Scientist: How does a binder grip a patch of strands and loops where aromatic rings and small alanines lie among negatively charged glutamates? The target is a DUF6292 domain-containing protein from Pseudonocardiaceae, and the design is an 89-residue helical minibinder.

Target sequence: MKPDPGHVEATALRDYVETVAELLRVEPAASWSEPGSPSTAYIALAARHAGRFLMLQWTADSGWSLAVEPDGAEEPAVLARWPEPARPRPAVVARRVHEALTEAASHAKGSTHEPDSR

Starting binder: SDEEVEAIINPIKYLFRKIRRAVKNGAPPKKIRKYLRKIKKSFRLIAKHKKFKKEMKKVAKKIKDYVEENVDDPEVKEILDEIMEIVNS

Here is the predicted structure of the unmutated complex.
Amino acid sequence: MKPDPGHVEATALRDYVETVAELLRVEPAASWSEPGSPSTAYIALAARHAGRFLMLQWTADSGWSLAVEPDGAEEPAVLARWPEPARPRPAVVARRVHEALTEAASHAKGSTHEPDSR
Amino acid sequence: SDEEVEAIINPIKYLFRKIRRAVKNGAPPKKIRKYLRKIKKSFRLIAKHKKFKKEMKKVAKKIKDYVEENVDDPEVKEILDEIMEIVNS
Repeated sequence: MKPDPGHVEATALRDYVETVAELLRVEPAASWSEPGSPSTAYIALAARHAGRFLMLQWTADSGWSLAVEPDGAEEPAVLARWPEPARPRPAVVARRVHEALTEAASHAKGSTHEPDSR
Repeated sequence: SDEEVEAIINPIKYLFRKIRRAVKNGAPPKKIRKYLRKIKKSFRLIAKHKKFKKEMKKVAKKIKDYVEENVDDPEVKEILDEIMEIVNS
């Protein structure tokens, strides 16, 4: 069996997305990629924000973004976007995601309990 | 392990959203079968961890009911039967 160009592109996209997932220590089964116009990808994260799971989304047009998994809502709430470059090296994606997750965790921890209230 | 399993349930829900969109856009059954095969593999991984069995059954039933109502394809039906066998075993 001989792969055609569309299969090669789909395989390359899958390999790219799975490499990003591996660097984030995400099981490849928790990822999905799909060539198209535009190509898209998804990575489920174990991390949470305000009790809700987070996810990564990617399109070839708009790059990676970190968002809250929707729970019946129409639009995911986006916490961070990285449009340029749209397809950075996997290590760049992983670094940006780790920084964003650290930043989100810091805000969640420090928000409500002040010792000098009133 | 448990964190990895929790992470896998969300791709199933994501792929179900893709199925709903594909049905609304009139996509051919081949595209639906592709999503369902990934969902089946994901259920197999989760099924190893009995802690999530109740949630798996709920999600699988929603997928089966929706797809059977909207897609008339013998191979789709076969994949749905396999999914139900996995989650009910």

Colleague: The structures and binding changes here are all computed predictions, not observations. Each step is compared with the reference, meaning the best design so far.

Scientist: Would lysine 61 to glutamine leave the binder holding the target any differently?

Colleague: No, predicted binding is essentially the same. Neither side chain makes steady contact with the target from this spot on helix 3. The starting design remains the reference.

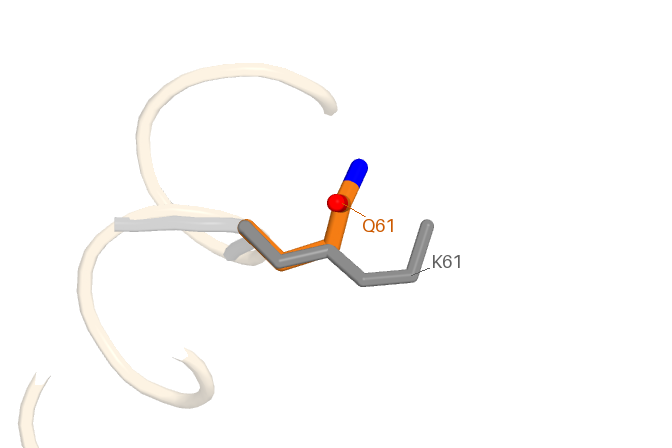
Lysine 61 to glutamine, with the old side chain gray and the new one orange; target residues, blue in close-ups, are too distant to appear. Each close-up shows one of several predicted models, with close polar atoms joined by dashes; the text follows the consensus of the predictions, so the two can differ.

Scientist: Would asparagine 10 to arginine be expected to raise or lower binding?

Colleague: Lower it, most likely. On helix 1, Asn10 makes a backbone hydrogen bond to target Tyr42 and rests against target Glu69. Arginine gives up that bond but forms a salt bridge with Glu69, touches target Ala44 and Phe53, and bonds to the target backbone at Leu45 and Leu54. These contacts don't readily explain the decline. Asn10 stays.

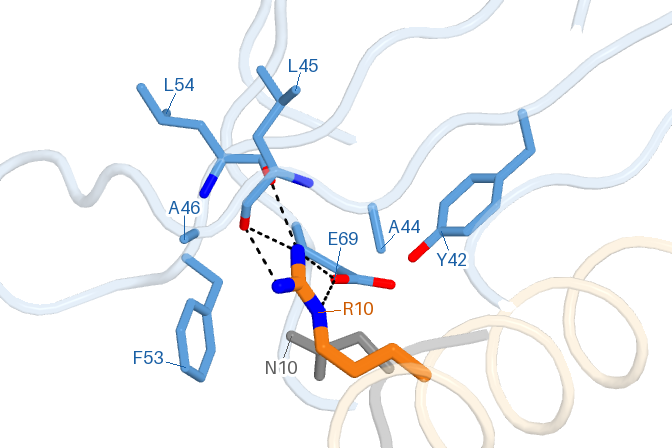
Asparagine 10 to arginine, near target Tyr42, Leu45, Phe53 and Glu69.

Scientist: Would glutamate 3 to valine make the binder better?

Colleague: Probably not; it looks unchanged. Glu3, early in helix 1, has no steady partner on the target. Valine reaches target Ala46, but that small nonpolar contact apparently adds little, and it isn't kept.

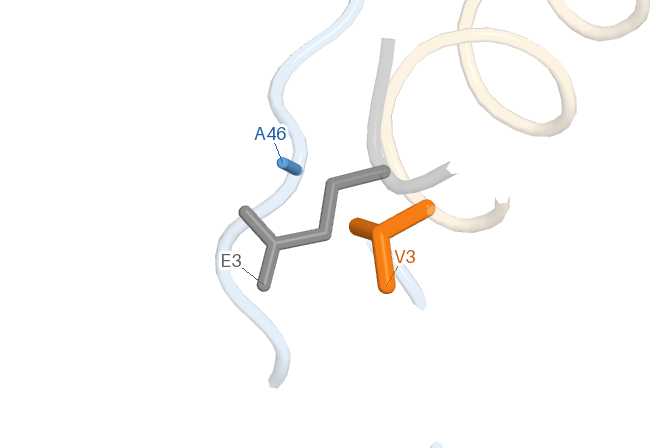
Glutamate 3 to valine, beside target Ala46.

Scientist: What happens with glutamate 6 to glutamine, alanine 7 to leucine and glutamate 55 to glutamine together?

Colleague: Predicted binding improves greatly. On helix 1, Ala7 only grazes target Ala44, whereas leucine lies against Ala44, Leu45 and Ala46. Binder position 6 loses its salt bridge to target Arg48 but stays against Phe53, and position 55 on helix 3 has no steady contact either way. Binder Ile8 also gains target Ala29 and Ala30, and binder Lys18 bonds to target Thr40. Burying more nonpolar surface may help, though no single replacement can take the credit. All three enter the reference.

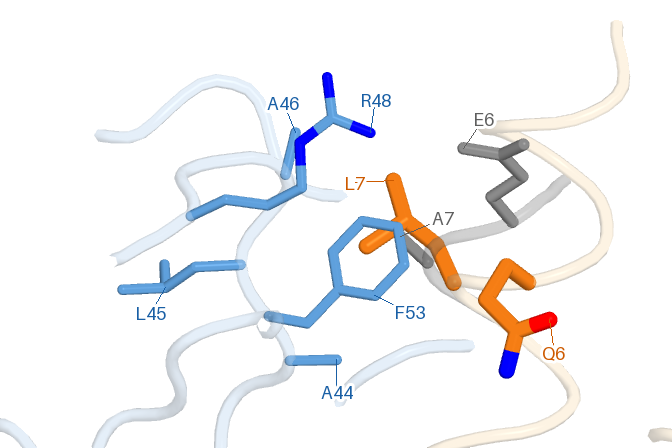
Alanine 7 to leucine and glutamate 6 to glutamine, with target Ala44, Leu45, Ala46, Arg48 and Phe53.

Scientist: Would lysine 38 to arginine make it bind any differently from this new reference?

Colleague: No, the prediction is about the same. Lys38 on helix 2 lies against target Trp32. Arginine does too, and adds hydrogen bonds to the target backbone at Pro28, Ala29 and Ser31. These may only repay the cost of displacing water. Lysine stays.

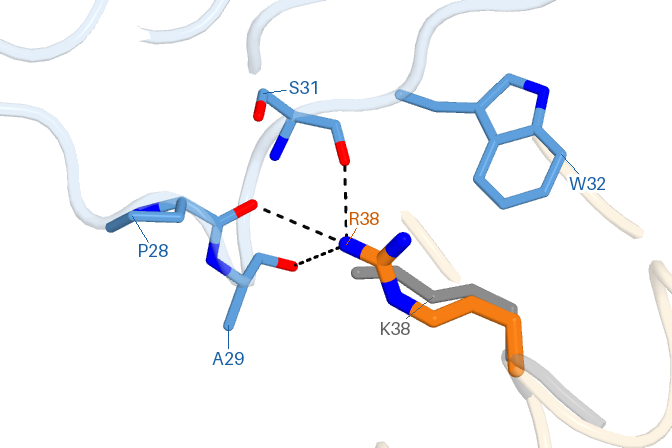
Lysine 38 to arginine, with target Pro28, Ala29, Ser31 and Trp32.

Scientist: Should we expect arginine 17 to lysine to raise or lower binding?

Colleague: Lower it, most likely by a lot. Arg17 on helix 1 forms a salt bridge with target Glu69 and leans on Pro70. Lysine keeps the charge but contacts target Pro70 and Gly72 without that bridge. The binder shifts, and its Lys18 loses target Glu34 and Thr40. Arginine's longer reach and forked tip may be what Glu69 needs, so it stays.

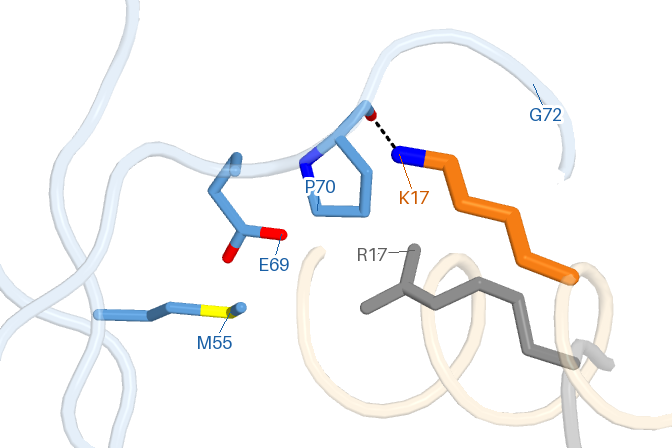
Arginine 17 to lysine, near target Glu69, Pro70 and Gly72.

Scientist: Would serine 42 to leucine make a better binder?

Colleague: Probably, yes. Ser42 on helix 2 hardly reaches target Ala29, while leucine settles against it, plausibly shielding its methyl group from water. Binder Lys38 gains a bond to that alanine's backbone, although binder Leu7 and Ile8 lose contacts with target alanines. Leu42 joins the reference.

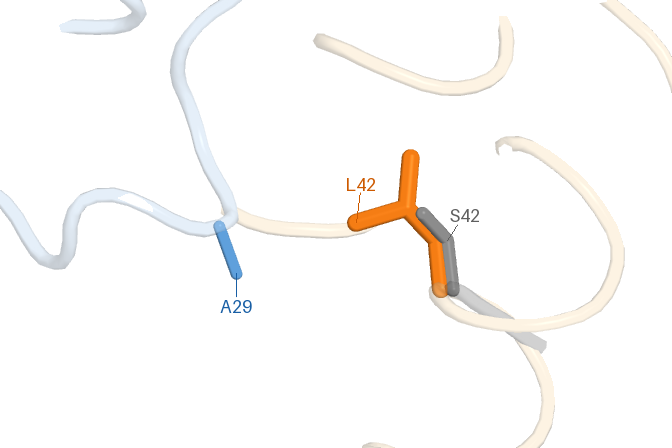
Serine 42 to leucine, beside target Ala29.

Scientist: What happens to binding with arginine 17 to proline?

Colleague: It is predicted to deteriorate sharply. Proline loses both the bridge to target Glu69 and the contact with Pro70, and finds no steady substitute. Lacking a backbone amide hydrogen, it may also disturb helix 1. Arg17 is retained.

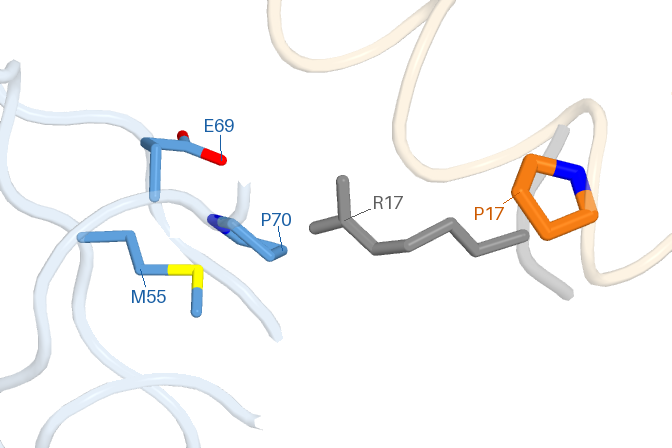
Arginine 17 to proline, with target Met55, Glu69 and Pro70.

Scientist: Would tyrosine 14 to leucine, lysine 31 to glycine and lysine 38 to isoleucine change how it binds?

Colleague: Yes, it is expected to bind far more weakly. In the reference, Tyr14 on helix 1 meets target Trp32 and Tyr42. On helix 2, Lys31 pairs with target Glu34, and Lys38 contacts target Trp32 and Ala29. The variant cannot be placed reliably on the target, so its contacts are unknown and the blame can't be divided. The reference stands.

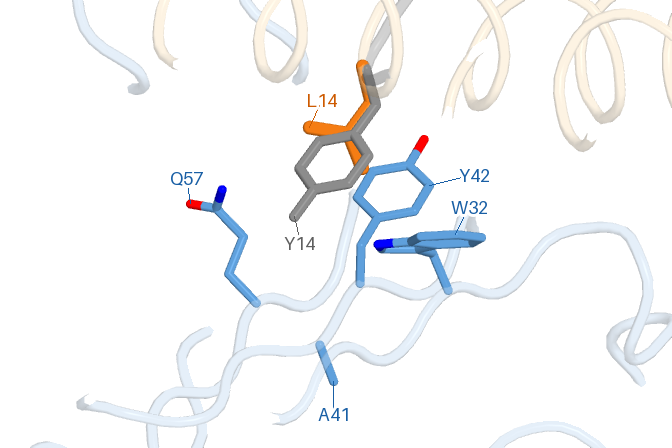
Tyrosine 14 to leucine, overlaid on the earlier design's pose, near target Trp32 and Tyr42.

Scientist: Would lysine 38 to valine alone be expected to raise or lower binding?

Colleague: Lower it, most likely. Valine still touches target Trp32 but loses the bond to the backbone of Ala29. Since lysine and arginine fare alike, this position seems to prefer a long, positive side chain, and valine is also less suited to a helix. Lys38 stays.

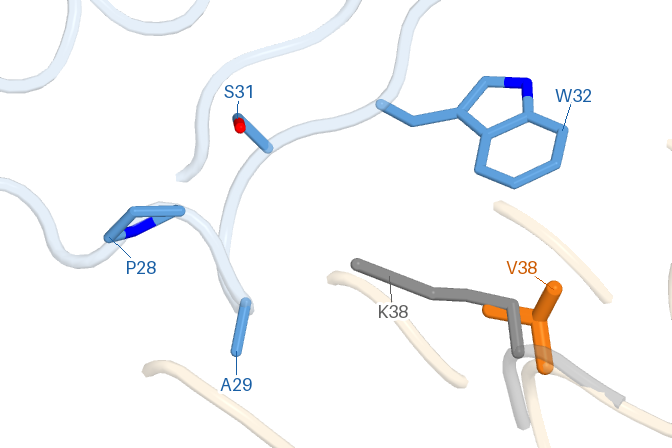
Lysine 38 to valine, near target Ala29, Ser31 and Trp32.

Scientist: Would tyrosine 14 to glutamine, lysine 31 to histidine and tyrosine 35 to histidine improve the binder?

Colleague: Probably not; it looks far worse. Binder positions 14 and 35 both lose target Trp32. The glutamine contacts target Tyr42, Met55 and Glu69, and binder His35 keeps a hydrogen bond to target Glu34. Salt bridges also vanish, from binder position 31 to target Glu34 and from binder Arg17 to target Glu69. Uncovering the tryptophan and breaking charge pairs could both contribute. None is kept.

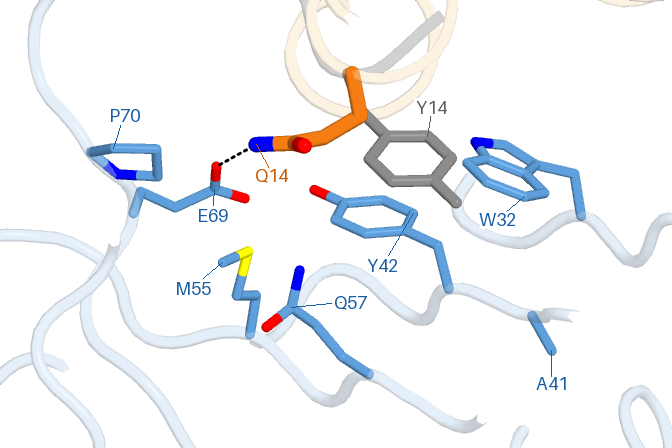
Tyrosine 14 to glutamine, with target Trp32, Tyr42, Met55 and Glu69.

Scientist: What happens when the binder carries proline 11 to tryptophan, arginine 17 to methionine and tyrosine 35 to valine?

Colleague: Predicted binding deteriorates severely. Pro11 on helix 1 nestles against target Ala30, Tyr42 and Ala44, where tryptophan may be too bulky. Methionine cannot form arginine's bridge to target Glu69, nor valine tyrosine's hydrogen bond to target Glu34. With no dependable placement for the variant, these remain possible causes only. All three are dropped.

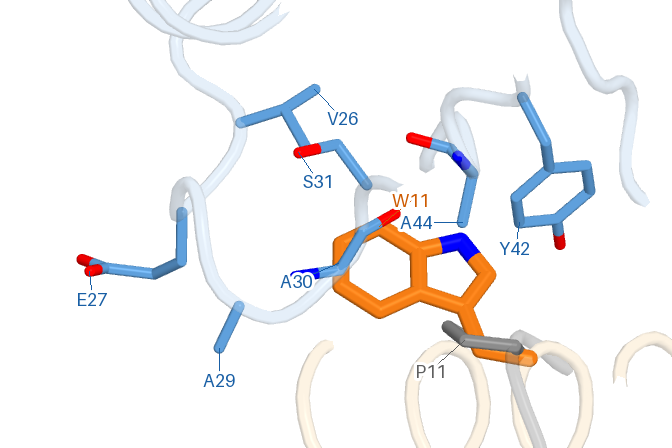
Proline 11 to tryptophan, overlaid on the earlier design's pose, near target Ala30, Tyr42 and Ala44.

Scientist: Would leucine 15 to phenylalanine leave it binding any differently?

Colleague: Yes, far more weakly, by the prediction. Both side chains reach target Trp32 from helix 1. Elsewhere, binder Lys38 loses its bond to target Ala29, while binder Lys34 gains a bridge to target Glu34. The contacts don't explain so large a drop; perhaps the rigid ring fits poorly. Leu15 stays.

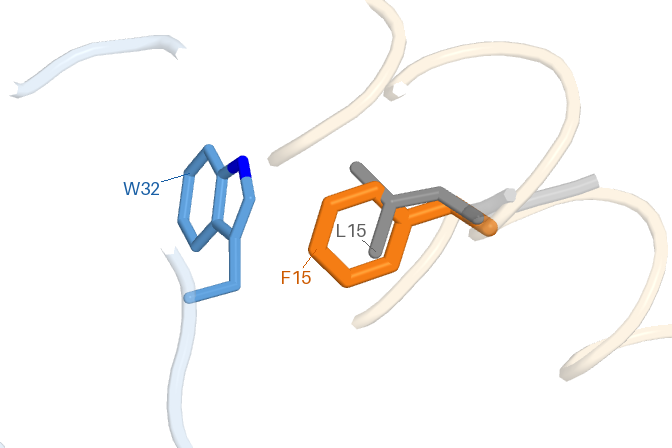
Leucine 15 to phenylalanine, beside target Trp32.

Scientist: Would proline 11 to valine, tyrosine 14 to valine and leucine 42 to valine be expected to raise or lower binding?

Colleague: Lower it, most likely by a wide margin. Binder position 11 loses target Ala44, position 14 loses target Trp32 while keeping Tyr42, and position 42 now only brushes target Ala29. Binder Glu4 also approaches the like-charged target Glu27. Thinner packing overall is a plausible cause, and the reference is unchanged.

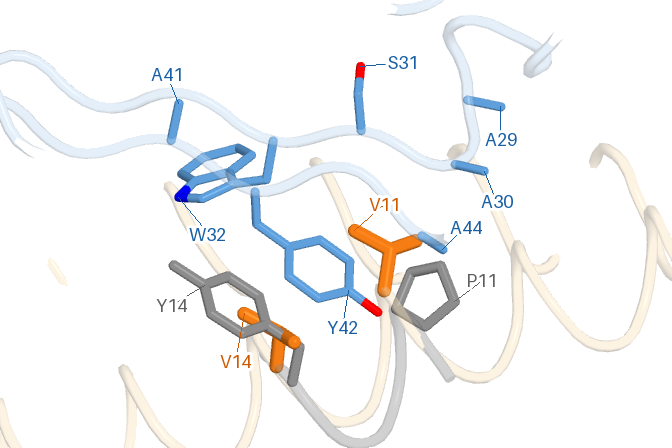
Proline 11 to valine and tyrosine 14 to valine, with target Ala30, Trp32, Tyr42 and Ala44.

Scientist: Would tyrosine 35 to leucine make the binder better?

Colleague: Probably not; it looks worse. From helix 2, Tyr35 lies against target Trp32 and Glu34 and hydrogen-bonds to the glutamate. Leucine keeps only the tryptophan contact, suggesting that tyrosine's reach and hydroxyl matter. Tyr35 is retained.

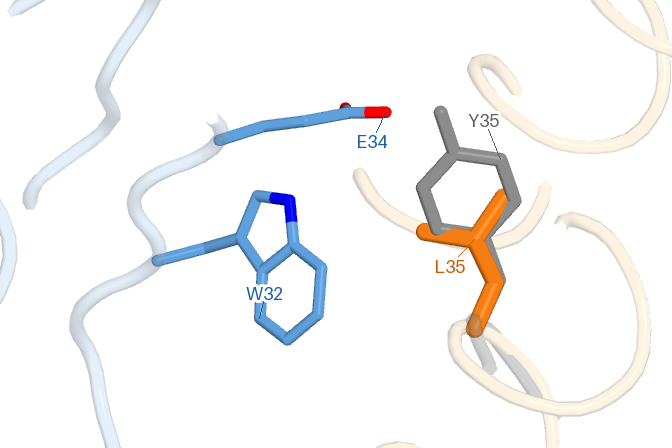
Tyrosine 35 to leucine, with target Trp32 and Glu34.

Scientist: What becomes of binding with arginine 17 to histidine?

Colleague: It is predicted to fall steeply. Histidine, shorter and mostly neutral, contacts target Pro70, Gly72 and Ala73 but makes no bridge to Glu69. The binder shifts, and its Lys18 parts from target Glu34 and Thr40. Lysine, proline and histidine all lose the same bridge, which points to it as an anchor. Arg17 stays.

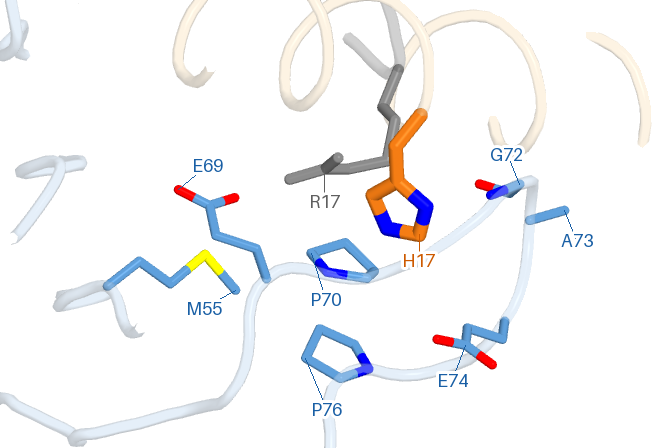
Arginine 17 to histidine, near target Glu69, Pro70, Gly72 and Ala73.

Scientist: Would proline 11 to asparagine make it bind any differently?

Colleague: Yes, it is expected to bind more strongly. Asparagine keeps proline's contacts with target Ala30 and Tyr42 and adds hydrogen bonds to the target backbone at Ala29 and Ser31. The gain comes even though binder Lys38 loses its backbone bond and binder Glu4 nears target Glu27. The new bonds might help, or helix 1 may simply sit better without proline. Asn11 enters the reference.

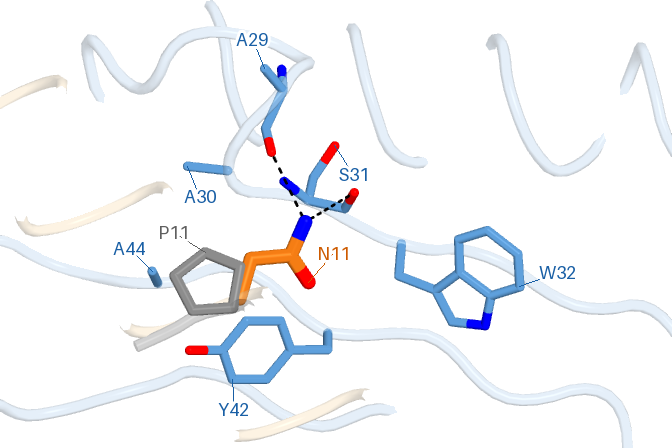
Proline 11 to asparagine, with target Ala29, Ala30, Ser31 and Tyr42.

Scientist: From there, would asparagine 11 to leucine be expected to raise or lower binding?

Colleague: Neither; it likely stays level. Leucine keeps target Ala30 and Tyr42 without the backbone bonds, and binder Leu42 slips off target Ala29. Those bonds therefore seem dispensable. Relief from proline would fit both asparagine and leucine, while the valine and tryptophan variants carry other replacements and can't test that idea. Asn11 stays.

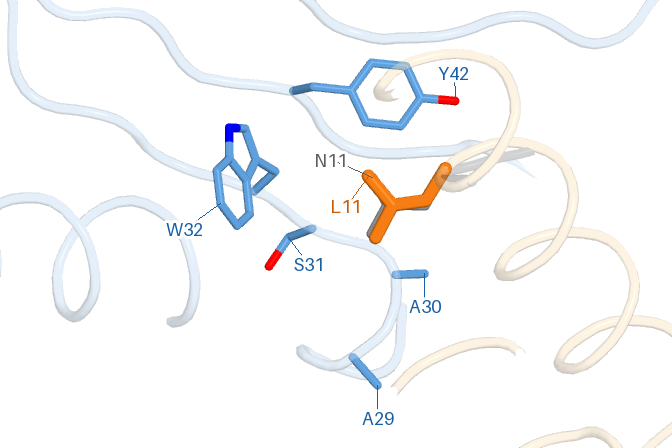
Asparagine 11 to leucine, with target Ala29, Ala30, Ser31 and Tyr42.

Scientist: Which design comes out best overall?

Colleague: The one carrying Gln6, Leu7, Asn11, Leu42 and Gln55. It is predicted to bind far better than the start, with a confidently modelled interface.

Its sequence: SDEEVQLIINNIKYLFRKIRRAVKNGAPPKKIRKYLRKIKKLFRLIAKHKKFKKQMKKVAKKIKDYVEENVDDPEVKEILDEIMEIVNS

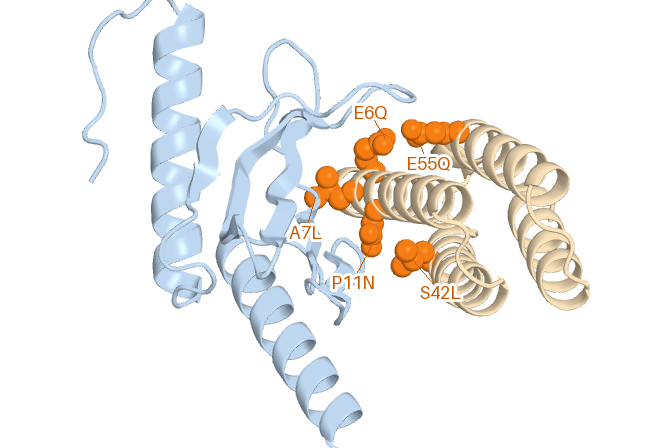
The whole final complex, with the target pale blue, the binder pale orange and side chains that differ from the start as orange spheres.

Scientist: So what does this target want from a binder?

Colleague: The predictions favor surrounding target Trp32 with the binder's Tyr14, Leu15, Tyr35 and a long, positive side chain at 38. They favor meeting target Glu69 with arginine at binder position 17, and target Glu34 with the binder's Lys18, Lys34 and Tyr35 hydroxyl. Against the target's alanines, they prefer leucine at binder position 42 and asparagine or leucine at 11, while leucine at 7 is supported only as part of a group.

On the binder, they argue against arginine at 10, phenylalanine at 15, leucine at 35, valine at 38, and giving up Arg17, even for lysine. Every variant lacking Tyr14 also fares much worse, though always alongside other replacements. Extra contacts alone promise little: the favored designs keep the tryptophan covered and those two glutamates paired.